# An antibody Fv on a helix-turn-helix domain

The surface covered by this antibody Fv ran along one helix of its target, a helix-turn-helix domain protein, through the following loop and into the next helix. It offered a small nonpolar patch flanked by polar and charged side chains.

Target sequence: MKGEDKLSFPENLARLQTERGETNYRLAKEIDVSQTSIKNWKESVCRPHPRQVKKLAKHYGVTVDVLLKSSDGQ

Starting Fv: VH: QVQLVQSGAEVKKPGASVKVSCKVSGYTYTDYQTHWVRQAPGKGLEWMGGFIRKTGKAIYAQKFQGRVTMTEDTSTDTAYMELSSLRSEDTAVYYCATNLMGGGYDNRDDPWGQGTLVTVSS VL: QSVVTQPPSVSAAPGQKVTISCSGSSSLIGDTYVSWYQQLPGTAPKLLIYDDDERASGIPDRFSGSKSGTSATLGITGLQTGDEADYYCGTFDQDLRSYVFGGGTKLTVL

Predicted starting complex, target first:
């Protein structure tokens, strides 16, 4: 079984939010983006810009690689 | 090699509908996006909407909301755009294009289709 | 009214360099990925640059992209007569959930 080995950015973001019990409203406020942006990222409509990825990484205390790659070694 | 091949030119009367197809081949992954962009004679590019295969949902430009439907037949990898209530100002070349919002892959080869002329005249 | 602005035309001699600007708001240009497209006369657009500064497959390195503040720039060096085309920038407006093209720039090689 390779549970989380296949996760990608939208799934990583959703997982990190769930681990904190965090709403899109709270996240949007914390990283200074719109709730619509977070929705778009989670629905794979678009990707966050590197500046926004850095804000997310700082917010969650993880590296950019943890956010952007699946756990099976992108 | 990725290819997008579109259906042939159409001549329509005002009030009719048109459905343009775009067959996508050559991707090694399944969650690409297919977008539709039109260009009226002598004008620039105008995005109409896109279909997000990962969610099975489309997003539409506000101007076309209510008149356009974008779908995909995943068994044939063929995208469709249907525009209803046609007017003369809908005369344009209609292009399909993939991954306009980016696919996250390096060294991209995301071509456009050859274009489909739709002429709306009485 | 275009939310993304390009000059309507630019020109230079063969062998020279040109730049084409693509300007908008901070939330539209500053915080998004910008792509550049070439449209040769009578043909479909072709992706040149994605993710602000990455060349698409098969695009020679005399084409470059950059971004500073609220302006993105396409650079073309060693101009050839075959570079005469319309050039468009494009980006996704996250709040409107809409892809936006600039108005296009006609490049003439004299």
């Amino acid at each position: 079984m390779k549970g989380e080995d296949k996760l990608s950015f939208p799934e990583n973001l959703a997982r990190l939010q769930t681990e904190r019990g965090e709403t899109n409203y709270r996240l949007a406020k914390e990283i200074d983006v719109s709730q619509t942006s977070i929705k778009n990222w989670k629905e794979s409509v678009c990707r966050p810009h590197p500046r926004q990825v850095k804000k997310l990484a700082k917010h969650y205390g993880v590296t950019v690689d943890v956010l952007l790659k699946s756990s099976d070694g992108q | 090699q990725v290819q997008l091949v579109q259906s042939g030119a159409e001549v329509k009367k005002p009030g009719a509908s048109v459905k343009v197809s775009c067959k996508v081949s050559g991707y090694t992954y399944t969650d690409y996006q297919t977008h539709w962009v039109r260009q009226a004679p002598g004008k620039g590019l105008e995005w109409m909407g896109g279909f997000i295969r990962k969610t099975g949902k489309a997003i539409y430009a506000q101007k076309f909301q209510g008149r356009v439907t974008m779908t995909e037949d995943t068994s044939t990898d063929t995208a469709y755009m249907e525009l209803s209530s046609l007017r003369s100002e809908d005369t344009a070349v209609y292009y399909c294009a993939t991954n306009l919002m980016g696919g996250g892959y390096d060294n991209r080869d995301d071509p456009w289709g050859q274009g489909t002329l739709v002429t709306v005249s009485s | 009214q275009s939310v993304v602005t390009q000059p309507p035309s630019v020109s230079a001699a063969p062998g020279q360099k040109v730049t084409i600007s693509c300007s908008g708001s901070s939330s539209l240009i500053g915080d998004t990925y910008v792509s550049w497209y070439q449209q040769l006369p009578g043909t479909a657009p072709k992706l040149l640059i994605y993710d602000d500064d990455e060349r698409a497959s098969g695009i020679p390195d005399r084409f470059s992209g950059s971004k500073s503040g609220t302006s993105a720039t396409l650079g073309i060096t060693g101009l050839q007569t075959g570079d005469e085309a319309d050039y468009y920038c494009g980006t996704f407006d996250q709040d409107l959930r809409s892809y936006v093209f600039g108005g296009g720039t006609k490049l003439t090689v004299l």

All structures and binding effects described here came from computation, and none is an experimental finding. Numbering is sequential along each chain, rather than by an antibody scheme. Binder residues are labelled heavy or light, and unlabelled residues belong to the target. Each mutant was built on and compared with the reference, the best design up to that point.

## The rim around Glu43 and Ser44

The first mutant combined heavy Q33T, heavy I52Q and light D52Y. Heavy Gln33 had hydrogen-bonded to the backbone of Ser44 and Val45, heavy Ile52 had grazed Glu43 and Ser44, and light Asp52 had hydrogen-bonded to His49. Predicted affinity decreased. No reliable pose emerged, although a shorter threonine and a bulky tyrosine might both have struggled to keep the original hydrogen bonds.

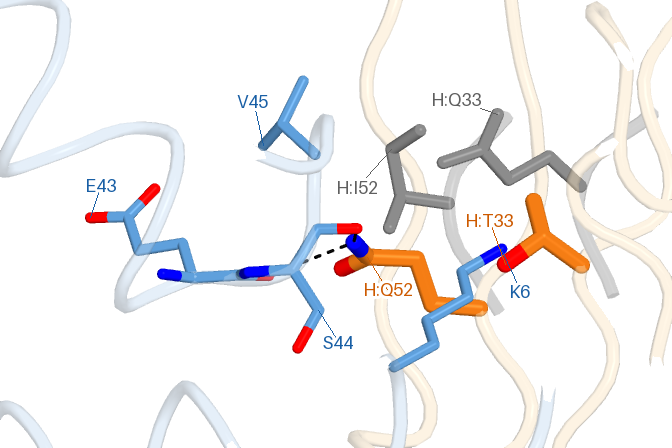
Heavy I52Q and Q33T near Glu43, Ser44 and Val45, with old side chains gray, new ones orange and target residues blue. Dashes in these pictures mark polar contacts in a single prediction; the description keeps to bonds found in a majority of the models.

Heavy T55Y, I59S and G104I came next. Heavy Thr55 had rested against Glu43, while heavy Ile59 and heavy Gly104 had only brushed Val45 and Arg47, respectively. The swaps were predicted to diminish binding. With the mutant's position on the target uncertain, contacts could not explain why.

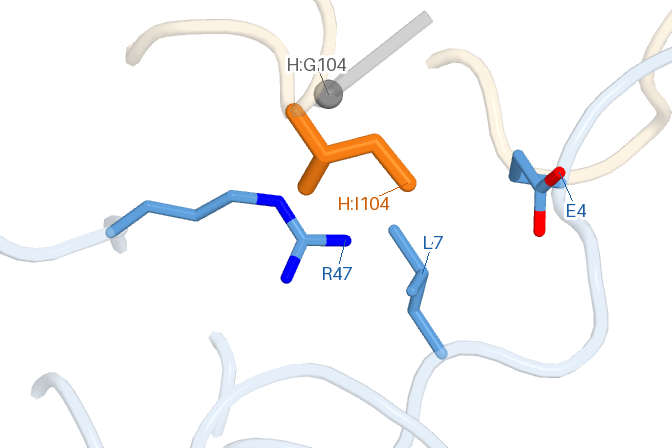
Heavy G104I beside Glu4, Leu7 and Arg47.

## The CDR3 loops and the Val45–Cys46 patch

Heavy G103L was paired with light F92L. Heavy Gly103 had lain at the edge of Arg47, and light Phe92 had packed against Val45 and Cys46. Predicted affinity was essentially unchanged. Heavy Leu103 made only glancing contacts, and light Leu92 kept Cys46 alone. A new hydrogen bond from light Tyr33 to the Pro48 backbone may have offset the thinner packing.

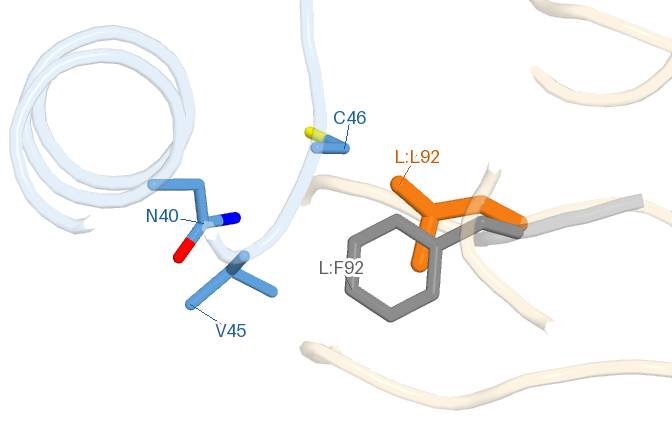
Light F92L with Asn40, Val45 and Cys46.

Another mutant carried heavy G104F and light Q94H. Heavy Gly104 had scarcely reached Arg47, whereas light Gln94 had hydrogen-bonded to Ser37, Asn40 and Trp41 and packed on Cys46. This pair was predicted to stabilize the complex and became the reference. Heavy Phe104 lay against Phe9, Arg47, Pro48 and Leu68, and the backbone of heavy Gly103 now bonded to Arg47. Light His94 packed on Ser37 and held Asn40 through both backbone and side chain. Burial of nonpolar surface plausibly helped, though neither swap was tested alone.

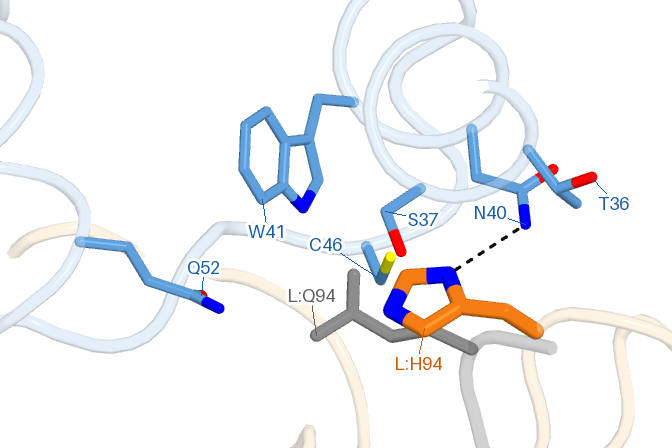
Light Q94H among Ser37, Asn40, Trp41 and Cys46.

Heavy M101F, heavy G103Y and light F92L were then tried together. Heavy Met101 and light Phe92 had shared the Val45–Cys46 patch, next to the bond between heavy Gly103 and Arg47. A large predicted loss followed, with no dependable pose. Reshaping both partners of the patch while adding a neighboring ring may have spoiled the fit.

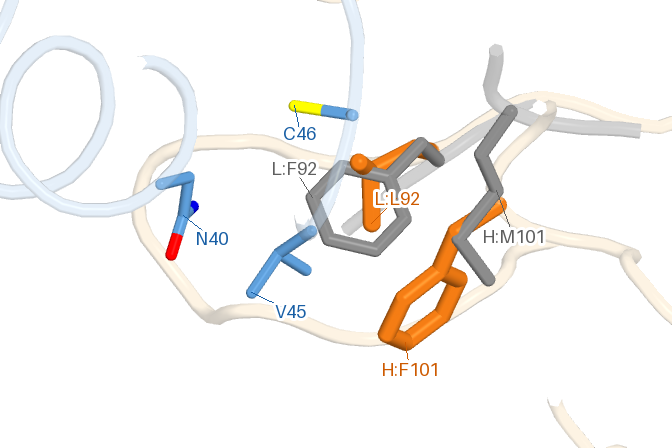
Heavy M101F and light F92L near Asn40, Val45 and Cys46.

Heavy G103S, light D52E and light R97H altered three polar contact sites. Heavy Gly103 had bonded to Arg47 and light Asp52 to His49. Light Arg97, though close to the like charge of Lys39, had formed a hydrogen bond with Asn40 and a salt bridge with Glu43. Predicted affinity fell sharply, and the pose was unresolved. Histidine, shorter and mostly neutral, would be a poor substitute in that salt bridge, but the other swaps could also have contributed.

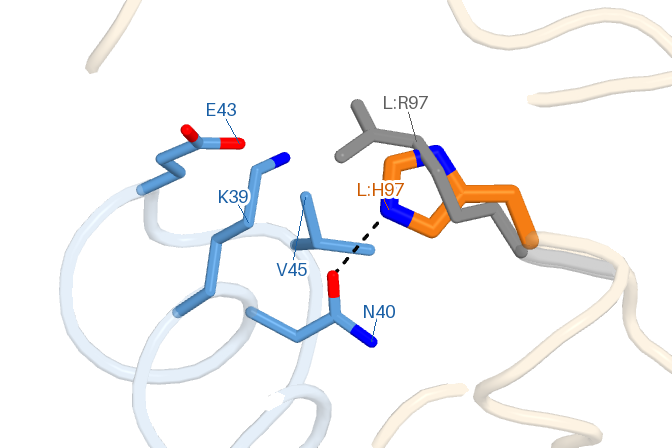
Light R97H facing Lys39, Asn40 and Glu43.

Heavy T34I accompanied heavy M101L. Heavy Thr34 had made no lasting target contact, while heavy Met101 had covered Val45 and Cys46. The mutant was predicted to destabilize the complex. Heavy Leu101 reached only Val45, and heavy Phe104 left Leu68, while heavy Ile34 stayed off the target. Extra contacts from light Tyr33 apparently did not compensate for the lost packing.

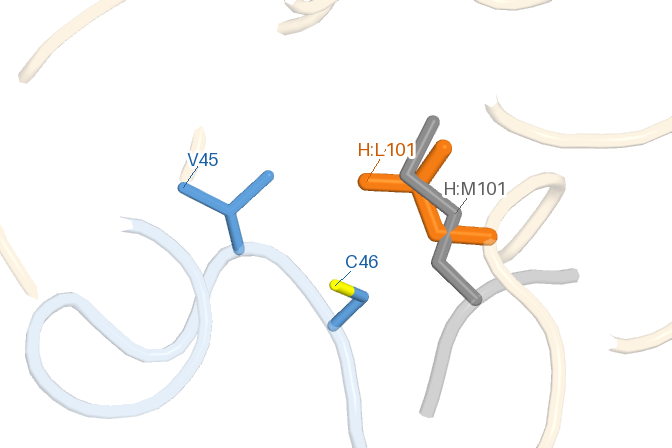
Heavy M101L beside Val45 and Cys46.

Heavy M101L, again replacing the methionine on the patch, was also combined with heavy T55N, where threonine had skimmed Glu43 and Ser44. The result was a predicted loss. Heavy Asn55 bonded to the Glu43 backbone, but heavy Leu101 again missed Cys46, and heavy Gln33 lost its bonds to Ser44 and Val45. In this setting, the trade seemed unfavorable.

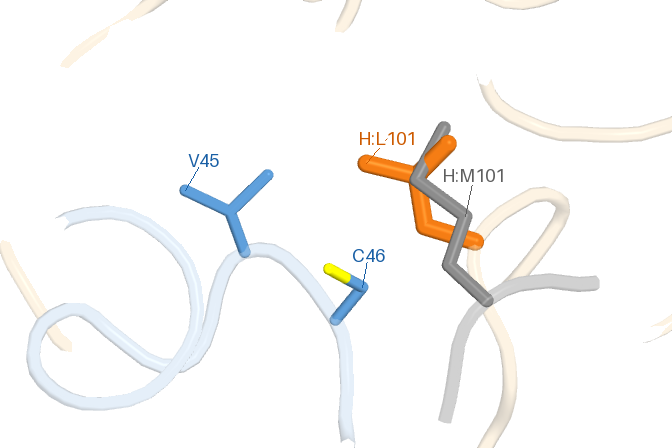
Heavy M101L with Val45 and Cys46.

## The flanks of Arg47 and His49

The next swaps were heavy G103D, light Y33G and light F92Y. Heavy Gly103 had bonded to Arg47, light Tyr33 had lain on Arg47 and His49, and light Phe92 had covered the patch. Together they were predicted to diminish binding greatly. No credible pose was available, so the cost of placing a charge and a hydroxyl near nonpolar surface remained conjecture.

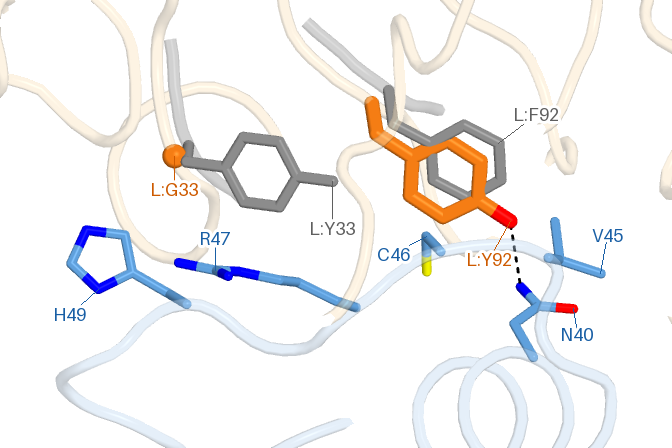
Light F92Y and Y33G along Val45, Cys46, Arg47 and His49.

Heavy D31T, I52V and Y105V formed another mutant. Heavy Asp31 had grazed Leu7, heavy Ile52 had packed on Ser44 and Val45, and heavy Tyr105 had lacked a steady partner. Predicted affinity went down. Heavy Val52 kept both contacts, heavy Val105 packed on Glu4, and heavy Thr31 brushed that same residue. Heavy Phe104 lost Leu68, but these modest shifts gave no clear explanation.

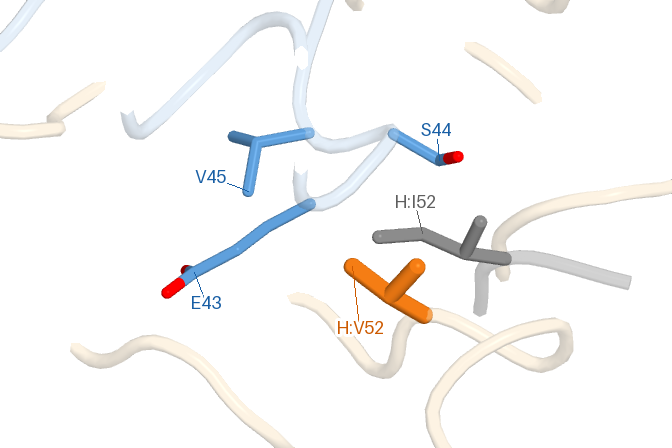
Heavy I52V near Glu43, Ser44 and Val45.

Heavy M101L returned alongside light I29N and light Y33S. Heavy Met101 had packed on the patch and light Tyr33 on Arg47 and His49, while light Ile29 had no persistent contact. The predicted gain was large, and this mutant became the reference. Heavy Leu101 formed a backbone-to-backbone hydrogen bond with Arg47. Light Ser33 only skirted His49 and light Asn29 stayed off the target, yet light Gly30 now bonded to Gln52, and light Asp31 reached Val33 and the Ser34 backbone. Heavy Gln33 and heavy Gly103 lost their hydrogen bonds. Since heavy M101L had appeared in two predicted losses, the light swaps were the likelier cause, perhaps by letting their loop settle differently against the target.

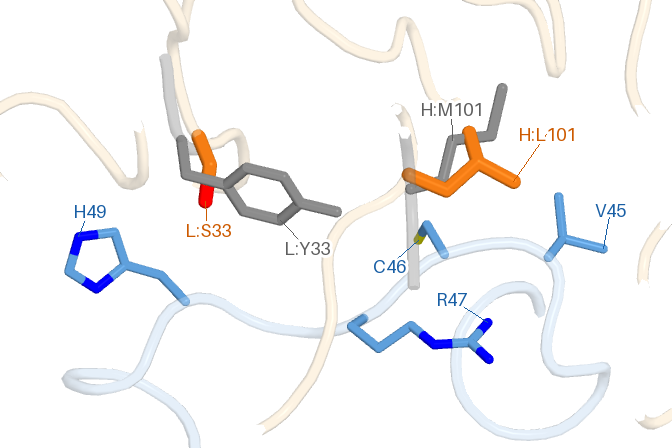
Heavy M101L and light Y33S with Val45, Cys46, Arg47 and His49.

## The helix bearing Ser37 and Asn40

Light H94Q and R97L changed two residues that had hydrogen-bonded to Asn40. Light His94 had also packed on Ser37 and Cys46, and light Arg97 had paired with Glu43 and rested on Val45. This mutant was predicted to destabilize the complex. Light Gln94 bonded only to Ser37, and light Leu97 hardly reached Asn40 or Val45. Losing the Asn40 bonds and the salt bridge probably accounted for the decline.

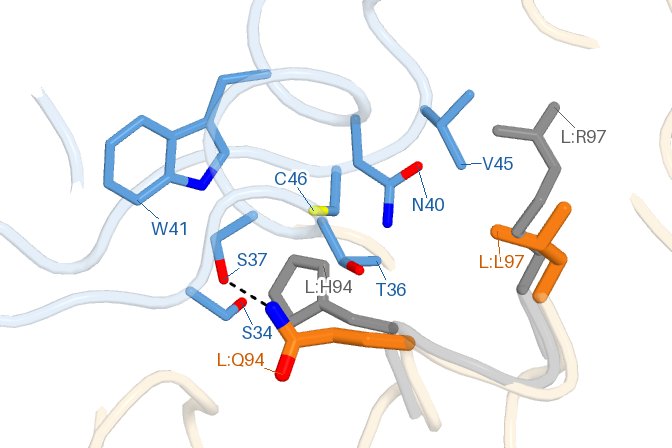
Light H94Q and R97L near Ser37, Asn40, Val45 and Cys46.

## The heavy loops between Arg47 and the amino terminus

Heavy Y27M and G103F replaced a tyrosine without stable target contacts and a glycine that now just grazed Arg47. Predicted binding stayed about level. Heavy Met27 found no partner, while heavy Phe103 packed on Leu7 and bonded to Arg47 through its backbone. The light chain gained a salt bridge to Arg47 but lost packing on Ser37, Val45 and Cys46, so the effects may have cancelled.

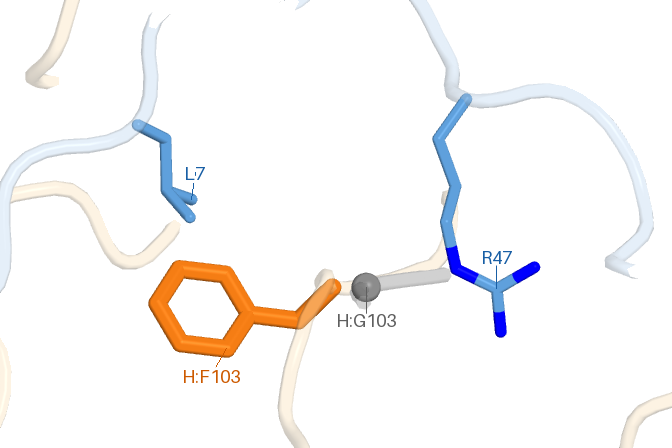
Heavy G103F beside Leu7 and Arg47.

Heavy T30I was joined by light S33K and D51E. Heavy Thr30 had brushed Asp5 and light Ser33 had brushed His49, whereas light Asp51 had bonded to His49 and packed against it and Pro50. Predicted affinity dropped steeply. The pose could not be established, but a long, positive lysine near Arg47 and a lengthened acid at a close contact were both plausible liabilities.

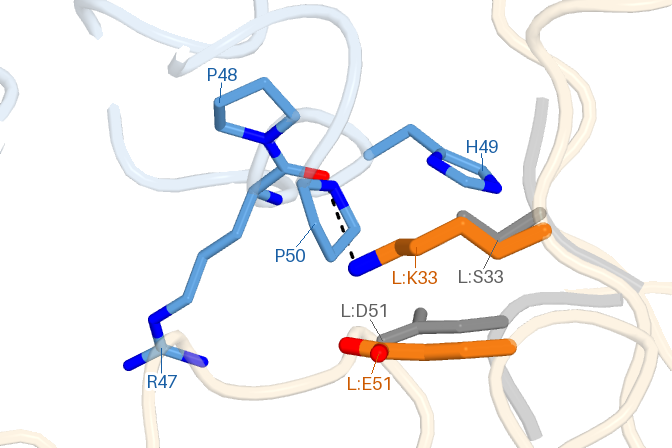
Light D51E and S33K around Arg47, His49 and Pro50.

Heavy L101M and F104D followed. Heavy Leu101 had shared a backbone hydrogen bond with Arg47, and heavy Phe104 had lain on Phe9, Arg47, Pro48 and Leu68. The pair was predicted to boost binding and was carried forward as the reference. Heavy Met101 kept the backbone bond and regained Val45 and Cys46. Heavy Asp104 formed a salt bridge with Lys6 and a backbone bond to Arg47, while heavy Tyr105 packed on Arg47 and bonded to the Pro48 backbone. The tyrosine seemingly took over part of the phenylalanine's surface as the acid found a complementary charge, though the two swaps' contributions could not be separated.

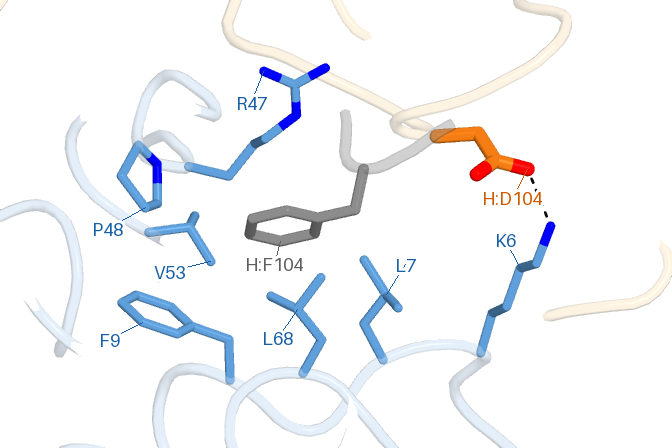
Heavy F104D among Lys6, Phe9, Arg47, Pro48 and Leu68.

Heavy D31T was combined with light Y50L and F92S. Heavy Asp31, despite nearby Asp5, had by now bonded to the backbone of Lys6 and Leu7. Light Tyr50 had grazed Arg47, and light Phe92 had packed on Asn40, Val45 and Cys46. A large predicted loss resulted, without a trustworthy pose. The swaps may have removed both a backbone anchor and much of the patch's nonpolar cover.

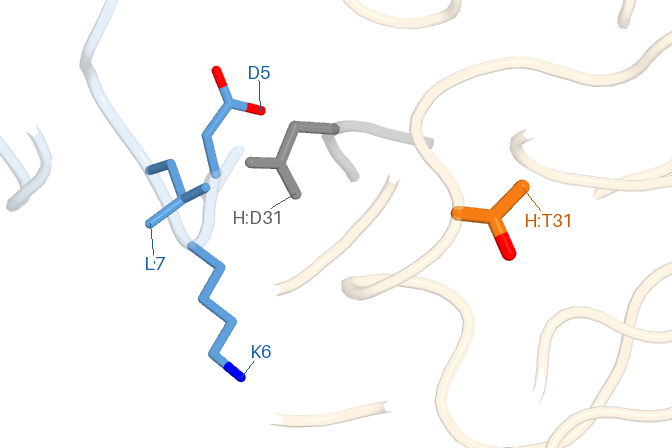
Heavy D31T, laid onto the earlier design's pose, near Asp5, Lys6 and Leu7.

## Heavy CDR2 at Ser44 and Val45

Heavy I52V and I59P replaced two isoleucines, the first packed against Ser44 and Val45 and the second at the fringe of Val45. They were predicted to destabilize the complex severely, and no convincing pose was found. Heavy Val52 had preserved its packing in an earlier mutant, so distortion of the backbone by proline was the stronger suspicion.

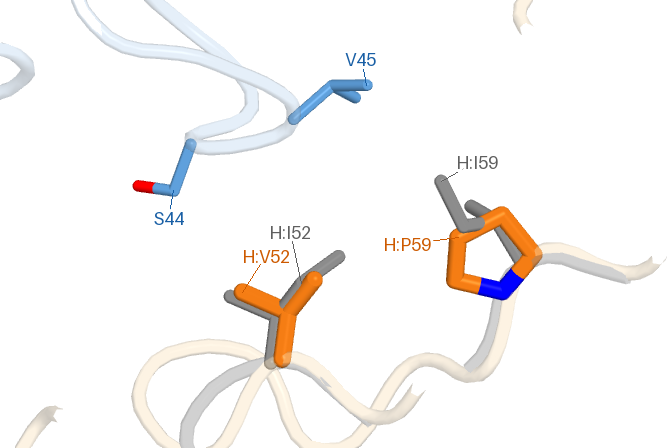
Heavy I52V and I59P beside Ser44 and Val45.

## What the target wanted from a binder

The best design was the one produced by heavy L101M and F104D. It differed from the start by heavy G104D and light I29N, Y33S and Q94H, with a confidently modelled interface and a large predicted gain in affinity.

Final Fv: VH: QVQLVQSGAEVKKPGASVKVSCKVSGYTYTDYQTHWVRQAPGKGLEWMGGFIRKTGKAIYAQKFQGRVTMTEDTSTDTAYMELSSLRSEDTAVYYCATNLMGGDYDNRDDPWGQGTLVTVSS VL: QSVVTQPPSVSAAPGQKVTISCSGSSSLNGDTSVSWYQQLPGTAPKLLIYDDDERASGIPDRFSGSKSGTSATLGITGLQTGDEADYYCGTFDHDLRSYVFGGGTKLTVL

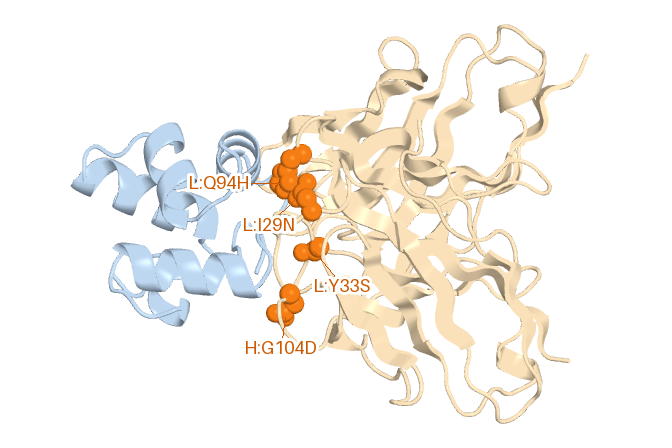
The final complex, with the target pale blue, the binder pale orange and side chains that differ from the start as orange spheres.

The predictions favored nonpolar cover around Val45 and Cys46 from heavy Met101, heavy Ile52 and light Phe92, together with backbone hydrogen bonds from heavy CDR3 to Arg47. They also favored an aromatic ring near Pro48 and Leu68, supplied first by heavy Phe104 and later by heavy Tyr105.

Around that center, the preferred side chains were polar and complementary: heavy Asp104 for Lys6, light Asp51 and light Asp52 for Arg47, His49 and Arg51, and heavy Lys54 for Asp5 and Glu11. Light His94 held Asn40, and light Arg97 paired with Glu43. Heavy Asp31 and light Asp31 each bonded to the target's backbone, the latter once light Ser33 and light Asn29 were in place.

The predictions argued against lysine at light 33, small polar residues at light 92, proline at heavy 59 and removal of the light Arg97 charge. Bulk at heavy 103 brought no net benefit. Because every swap arrived with others, these cautions applied most firmly to the combinations tried.